The site on this bacterial antibiotic biosynthesis monooxygenase is mostly β-strand, with aromatic and aliphatic side chains lying among polar and charged ones. A binder has to satisfy exposed backbone groups and cover nonpolar surface without stranding a charge away from water.

Target sequence: MIAREWKCRVPEFHSEGFTGYLYETGIKDSSATPGFQGAQIFRRSLAGKVELTLITYWDKLASIHAFAGDDISQARLYPEDEVYELEPELTVQHYEVIEHQLSPEL

Starting minibinder, 73 residues: SNDYEPVLLIFAKVRKKDGTFDYIIFNIVAEEDEEGFTEEEIEEAVREVMEEMKEEGAELRIIKILYVKKLKQ

Predicted starting complex, target first:
Amino acid sequence: MIAREWKCRVPEFHSEGFTGYLYETGIKDSSATPGFQGAQIFRRSLAGKVELTLITYWDKLASIHAFAGDDISQARLYPEDEVYELEPELTVQHYEVIEHQLSPEL
Amino acid sequence: SNDYEPVLLIFAKVRKKDGTFDYIIFNIVAEEDEEGFTEEEIEEAVREVMEEMKEEGAELRIIKILYVKKLKQ
Repeated sequence: MIAREWKCRVPEFHSEGFTGYLYETGIKDSSATPGFQGAQIFRRSLAGKVELTLITYWDKLASIHAFAGDDISQARLYPEDEVYELEPELTVQHYEVIEHQLSPEL
Repeated sequence: SNDYEPVLLIFAKVRKKDGTFDYIIFNIVAEEDEEGFTEEEIEEAVREVMEEMKEEGAELRIIKILYVKKLKQ
């Protein structure tokens, strides 16, 4: 299983709107691609802005290529991103998941 | 060494002082040439993250922990 991590920032007042937009664009398109396993959005407050982290999970790298094209390190951006004053990271990180769900009751 | 970097991704829900929530991912990098993390190393990493957030006045609850290898680009 491969994790694909993308980060961005929006003004605080756009946080909820852009989160919803991610569900309608990046997550919707990812979930329609064979090999998609799931997604999560994480939010961290920064002074006057919110950093959003989108994690998508995939069965293999080839499935990510089907979603993102030949250069999977490039972020897939959408036309209405500018409406939200998006500050995207242009590169995307990938991880091979070795073990998922370690006990937090340690 | 290999072409991968062993990492723990600690997924957490953080309640800030104002009662709002952040959802944060902490990245913990393994020691050099380690293929993974021992149970004790994972427990210590979790305690360090919890203590750091507590010092900032926030409360943290672990959602999940992923052991991953970062792919080189």

Every structure and binding outcome here is computed rather than measured. All changes are in the binder, and each design is compared with the parent sequence, the best one so far.

## Design 1: positions 12, 42 and 43

When A to L at position 12, I to T at 42 and E to K at 43 enter the parent sequence, predicted binding holds about steady. Strand residue A12 grazes target F42, while in the helix I42 rests on target L102 and E43 brushes target L106. None of the replacements keeps a steady contact, which suggests these contacts are dispensable. Binder I65 also leaves target L102 as binder K64 moves against it. The changes are not kept.

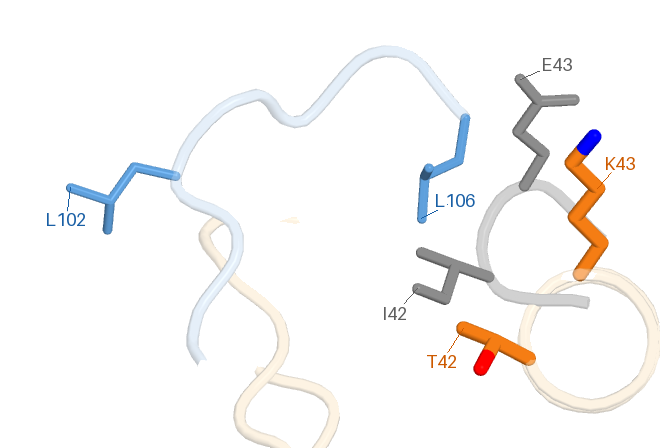
I to T at 42 and E to K at 43, with old side chains gray, new ones orange, and target L102 and L106 blue. Here and below, any dashes link polar atoms that lie close in one sampled model; the discussion ignores those that don't recur across predictions.

## Design 2: position 8

Per the model, L to M at position 8 probably lowers affinity. L8, in the first strand, has no steady target contact, yet the variant cannot be placed reliably. The contacts do not explain the loss, and leucine stays.

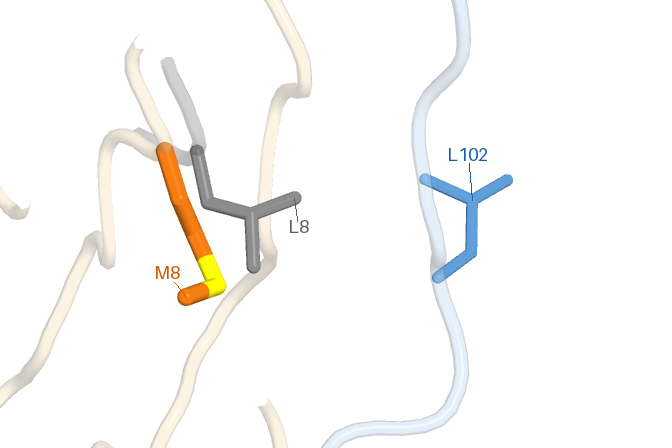
L to M at 8, with target L102.

## Design 3: position 27

Once N to I at position 27 is introduced, the design becomes a weaker predicted binder. N27, in the second strand, only skims target Y95, and isoleucine leaves the binding mode uncertain. This marginal position may prefer a polar side chain, and asparagine is retained.

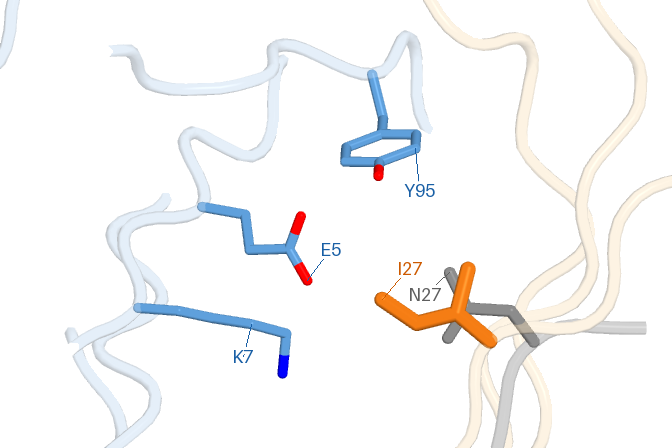
N to I at 27, with target E5, K7 and Y95.

## Design 4: positions 23, 66 and 71

The variant with Y to F at position 23, L to P at 66 and L to K at 71 is expected to bind far less tightly than the parent sequence. Originally, Y23 lies against target F42, L66 against target H100, and L71 among target I2, L61, H94 and Y95. No dependable complex emerges afterward. Proline may break the third strand, and lysine may bury a charge, but the effects cannot be separated. All are discarded.

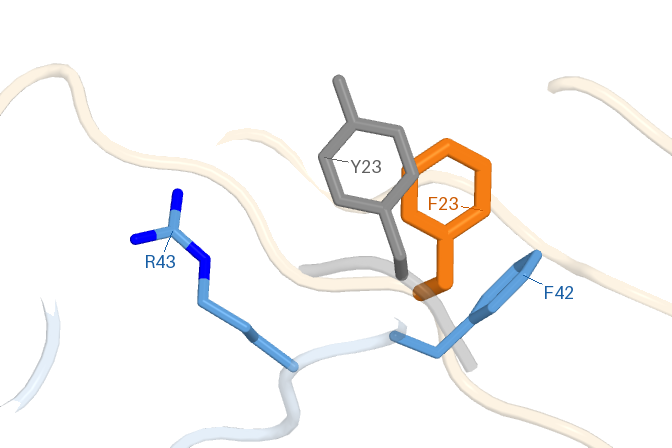
Y to F at 23, laid onto the parent's pose, with target F42 and R43.

## Design 5: positions 68, 70 and 71

When V to I at position 68, K to Y at 70 and L to I at 71 are introduced, predicted binding declines sharply. All three original third-strand residues touch target Y95, and the variant has no trustworthy placement. Side-chain shape may matter here as well as hydrophobicity, though no single change is isolated. The parent sequence stands.

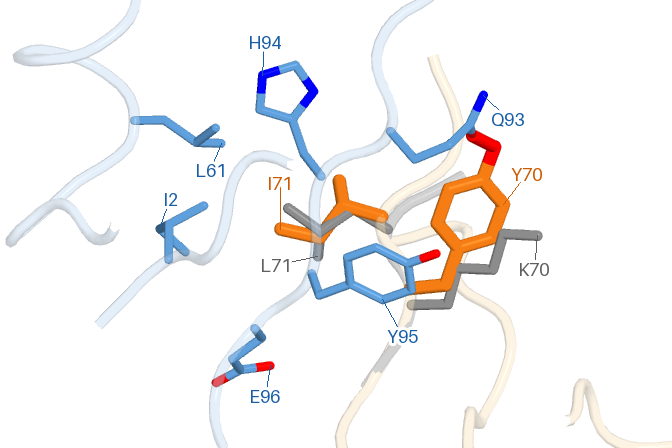
L to I at 71 and K to Y at 70, with target I2, L61 and Q93 through E96.

## Design 6: position 66

Per the model, L to D at position 66 probably reduces affinity. L66 sits against target H100, whereas the aspartate variant docks ambiguously. A short carboxylate is costly to desolvate and poorly suited to a strand, either of which could account for this. Leucine stays.

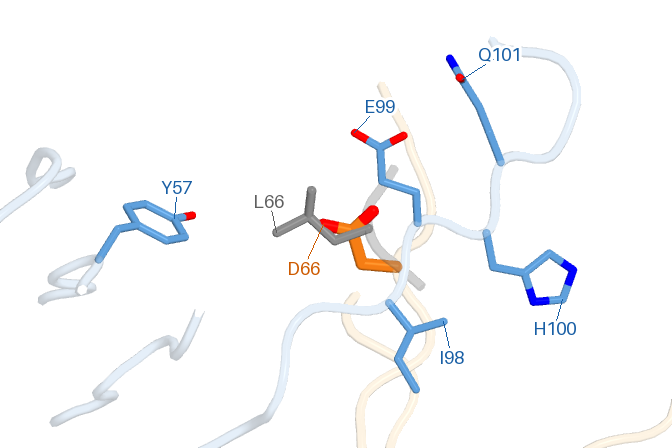
L to D at 66, with target Y57 and I98 through Q101.

## Design 7: position 64

Once K to F at position 64 is introduced, the design becomes a much tighter predicted binder. K64, in the third strand, hydrogen-bonds to target Q40 and Y57. F64 instead packs against target Q40, F42 and L102, and covering this largely nonpolar patch plausibly outweighs the lost bonds. Elsewhere, binder Q73 gains hydrogen bonds to target V92 and Q93, while binder I24, I25 and I42 lose some packing. This becomes the parent sequence.

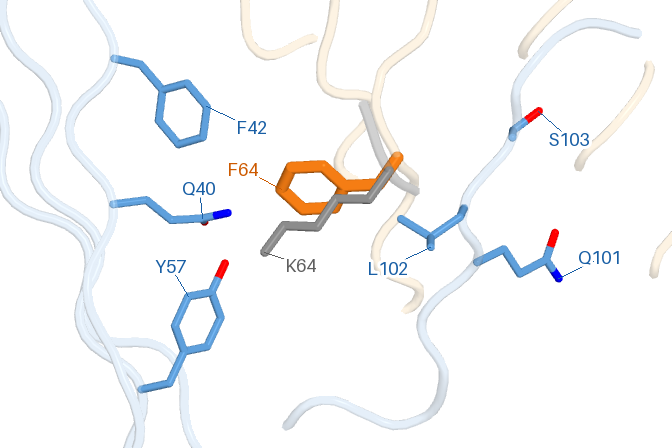
K to F at 64, with target Q40, F42, Y57 and L102.

## Design 8: positions 23, 47 and 65

The variant with Y to S at position 23, R to M at 47 and I to F at 65 is predicted to bind far less tightly than its parent. S23 keeps its contacts with target F42 and R43, and F65 keeps the backbone bond to target Q101 while adding packing there. Binder positions 43 and 47 lose touch with target L106, and binder Q73 loses its bond to target Q93. These modest shifts do not explain so large a drop. The changes are dropped.

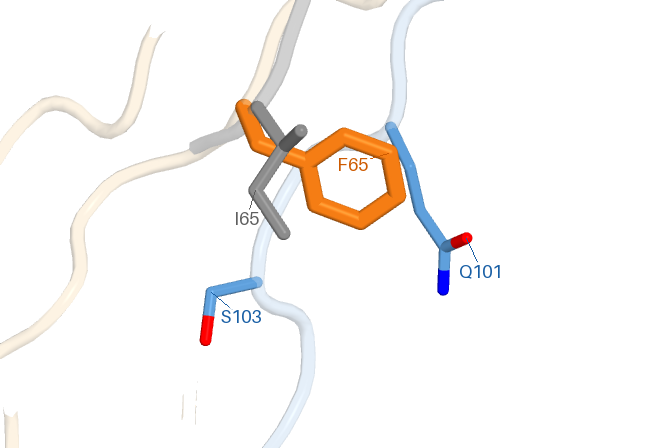
I to F at 65, with target Q101 and S103.

## Design 9: position 71

When L to N at position 71 enters the parent sequence, computed binding falls steeply. L71 nestles against target L61, H94 and Y95 and pairs with the H94 backbone. With asparagine the complex is unresolved, likely because a polar amide cannot replace that hydrophobic packing. Leucine is retained.

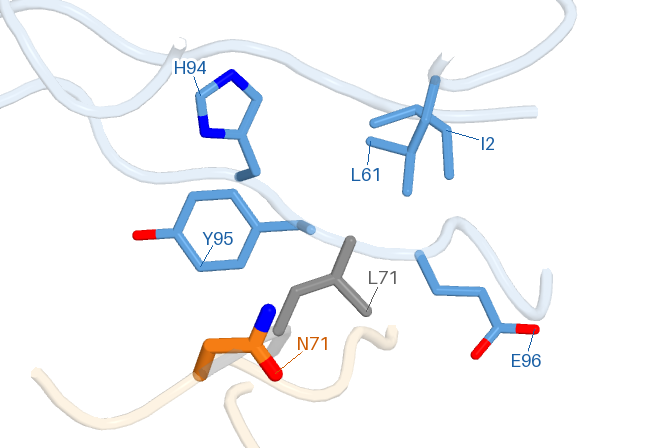
L to N at 71, with target I2, L61, H94 and Y95.

## Design 10: positions 24, 64 and 67

Per the model, I to G at position 24, F to N at 64 and Y to E at 67 together probably lower affinity greatly. In the parent, I24 grazes target R44, F64 covers the target F42 patch, and Y67 lies along target I98 and E99. The variant finds no convincing arrangement. Loss of the F64 ring, a more flexible strand and repulsion from target E99 could each contribute. None is kept.

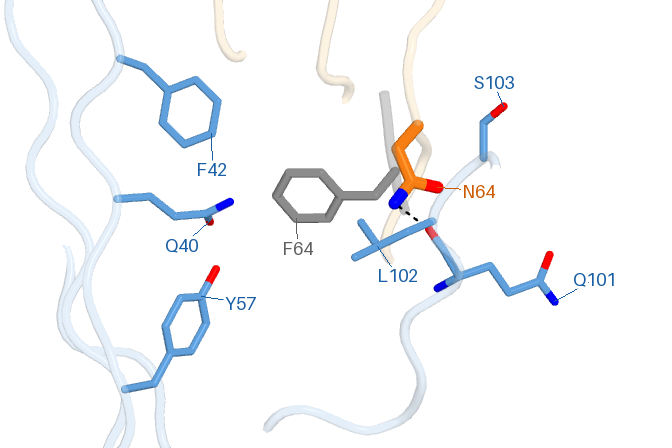
F to N at 64, with target Q40, F42, Y57 and L102.

## Design 11: position 9

Once L to Q at position 9 is introduced, the design becomes a far weaker predicted binder. L9 reaches from the first strand to target Y95, and glutamine leaves the docking uncertain. Its amide probably makes a poorer partner for the ring, or unsettles the binder's fold. Leucine stays.

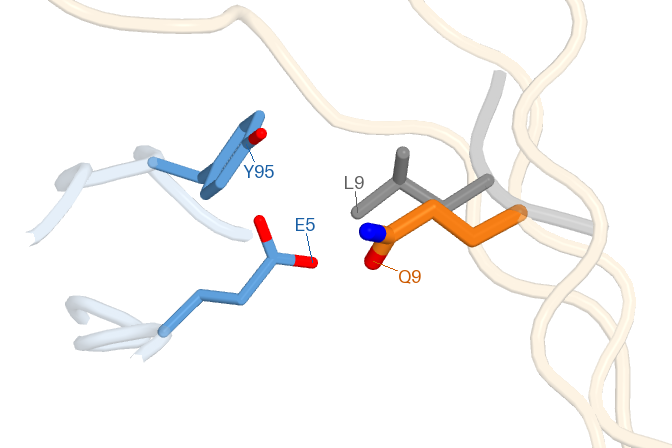
L to Q at 9, with target E5 and Y95.

## Design 12: position 68

Taken alone, V to L at position 68 is expected to make binding much weaker. V68 contacts target Y95 and V97, and the leucine variant cannot be reliably seated. Leucine is longer and lacks valine's strand-favoring β-branch, so it may fit poorly here. Valine stays.

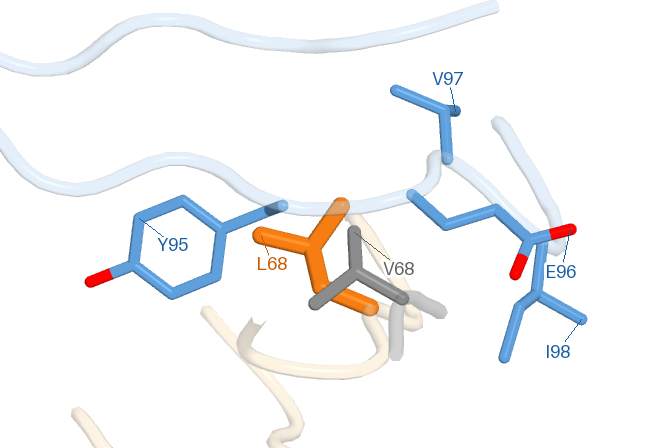
V to L at 68, with target Y95 through I98.

## Design 13: positions 24, 43 and 70

When I to A at position 24, E to D at 43 and K to G at 70 are introduced, predicted binding declines severely. The original side chains meet target R44 (lightly), L106 and Y95, respectively, and no clear binding mode survives their shortening. Glycine may both remove packing and loosen the third strand, but its share is unknown. The parent sequence stands.

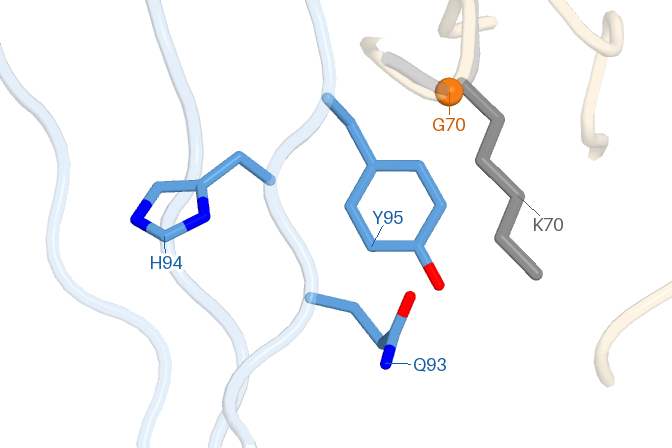
K to G at 70, with target Q93, H94 and Y95.

## Design 14: position 67

Per the model, Y to L at position 67 probably boosts affinity. Leucine preserves the backbone bonds and packing with target I98 and E99, so the ring seems unnecessary. Binder I24 regains packing with target R44, while binder V46 and L66 lose it with target L106 and Y57, respectively. The contacts offer no clear reason for the gain. The change is carried forward.

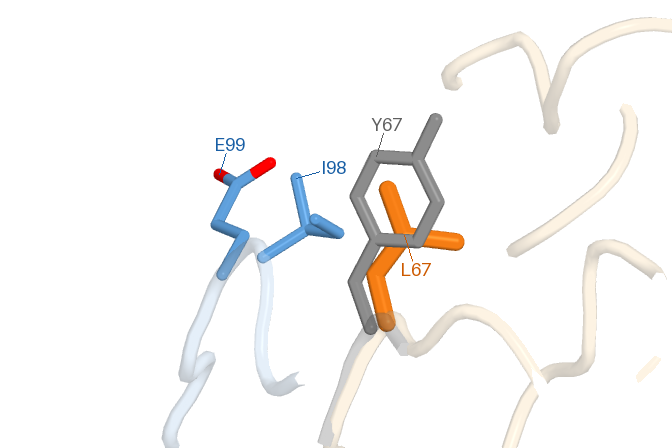
Y to L at 67, with target I98 and E99.

## Design 15: positions 23, 63 and 67

Once Y to E at position 23, I to L at 63 and L to R at 67 are introduced, the design becomes a tighter predicted binder. R67 keeps the contacts with target I98 and E99 and adds a salt bridge to E99. E23 retains its contacts with target F42 and R43 and adds a hydrogen bond to the R43 backbone. Position 63 remains peripheral. Binder L66 gains packing with target V97, while binder D22 and I24 lose some around target R44 and S45. The new polar pairings may explain the gain, though no change is tested alone. All three are kept.

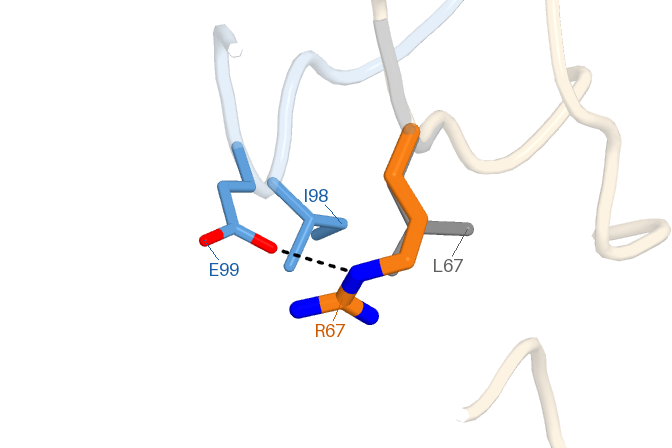
L to R at 67, with target I98 and E99.

## Design 16: position 9

Taken alone, L to P at position 9 is predicted to weaken binding greatly. L9 leans on target Y95, and the proline variant yields no credible complex. Proline lacks a backbone NH and probably disrupts the first strand. The change is discarded.

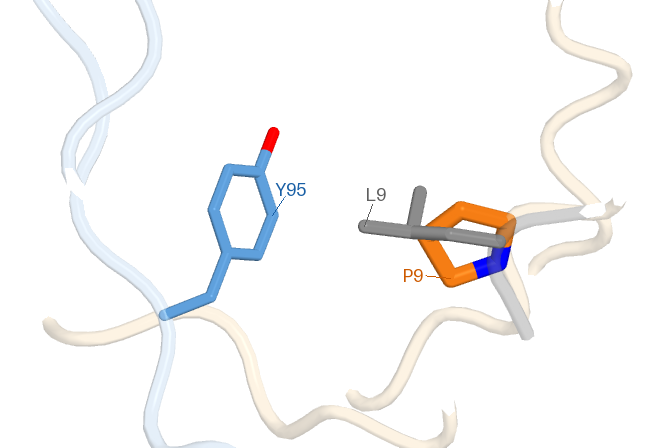
L to P at 9, with target Y95.

## What the predictions favor

Design 15 is the best overall and is predicted to bind far better than the start. It carries E23, L63, F64 and R67.

Final sequence: SNDYEPVLLIFAKVRKKDGTFDEIIFNIVAEEDEEGFTEEEIEEAVREVMEEMKEEGAELRILFILRVKKLKQ

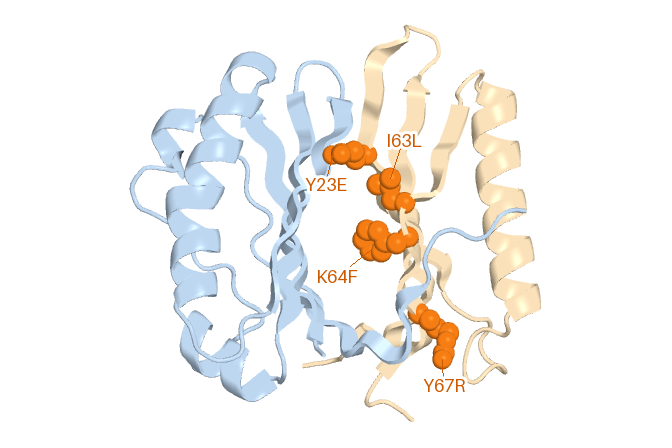
The final complex, with the target pale blue, the binder pale orange, and side chains that differ from the start as orange spheres.

The binder's third strand carries the modelled interface, pairing its backbone with the target between H94 and Q101. The predictions favor phenylalanine at binder position 64 over target F42, a residue that binder F11, E23 and I25 also touch. Around target Y95, they favor leucine at 9 and 71 and compact valine at 68, with binder K70 alongside. Leucine suits position 66, against target H100. Position 67 does well with leucine, and the best combination has arginine there, paired with target E99.

The predictions disfavor polar replacements at 9, 66 and 71, leucine at 68, and proline in the first strand. Designs with proline or glycine in the other strands also fare badly, though always alongside other changes. Even conservative changes away from the interface, such as methionine at 8, can cost predicted affinity.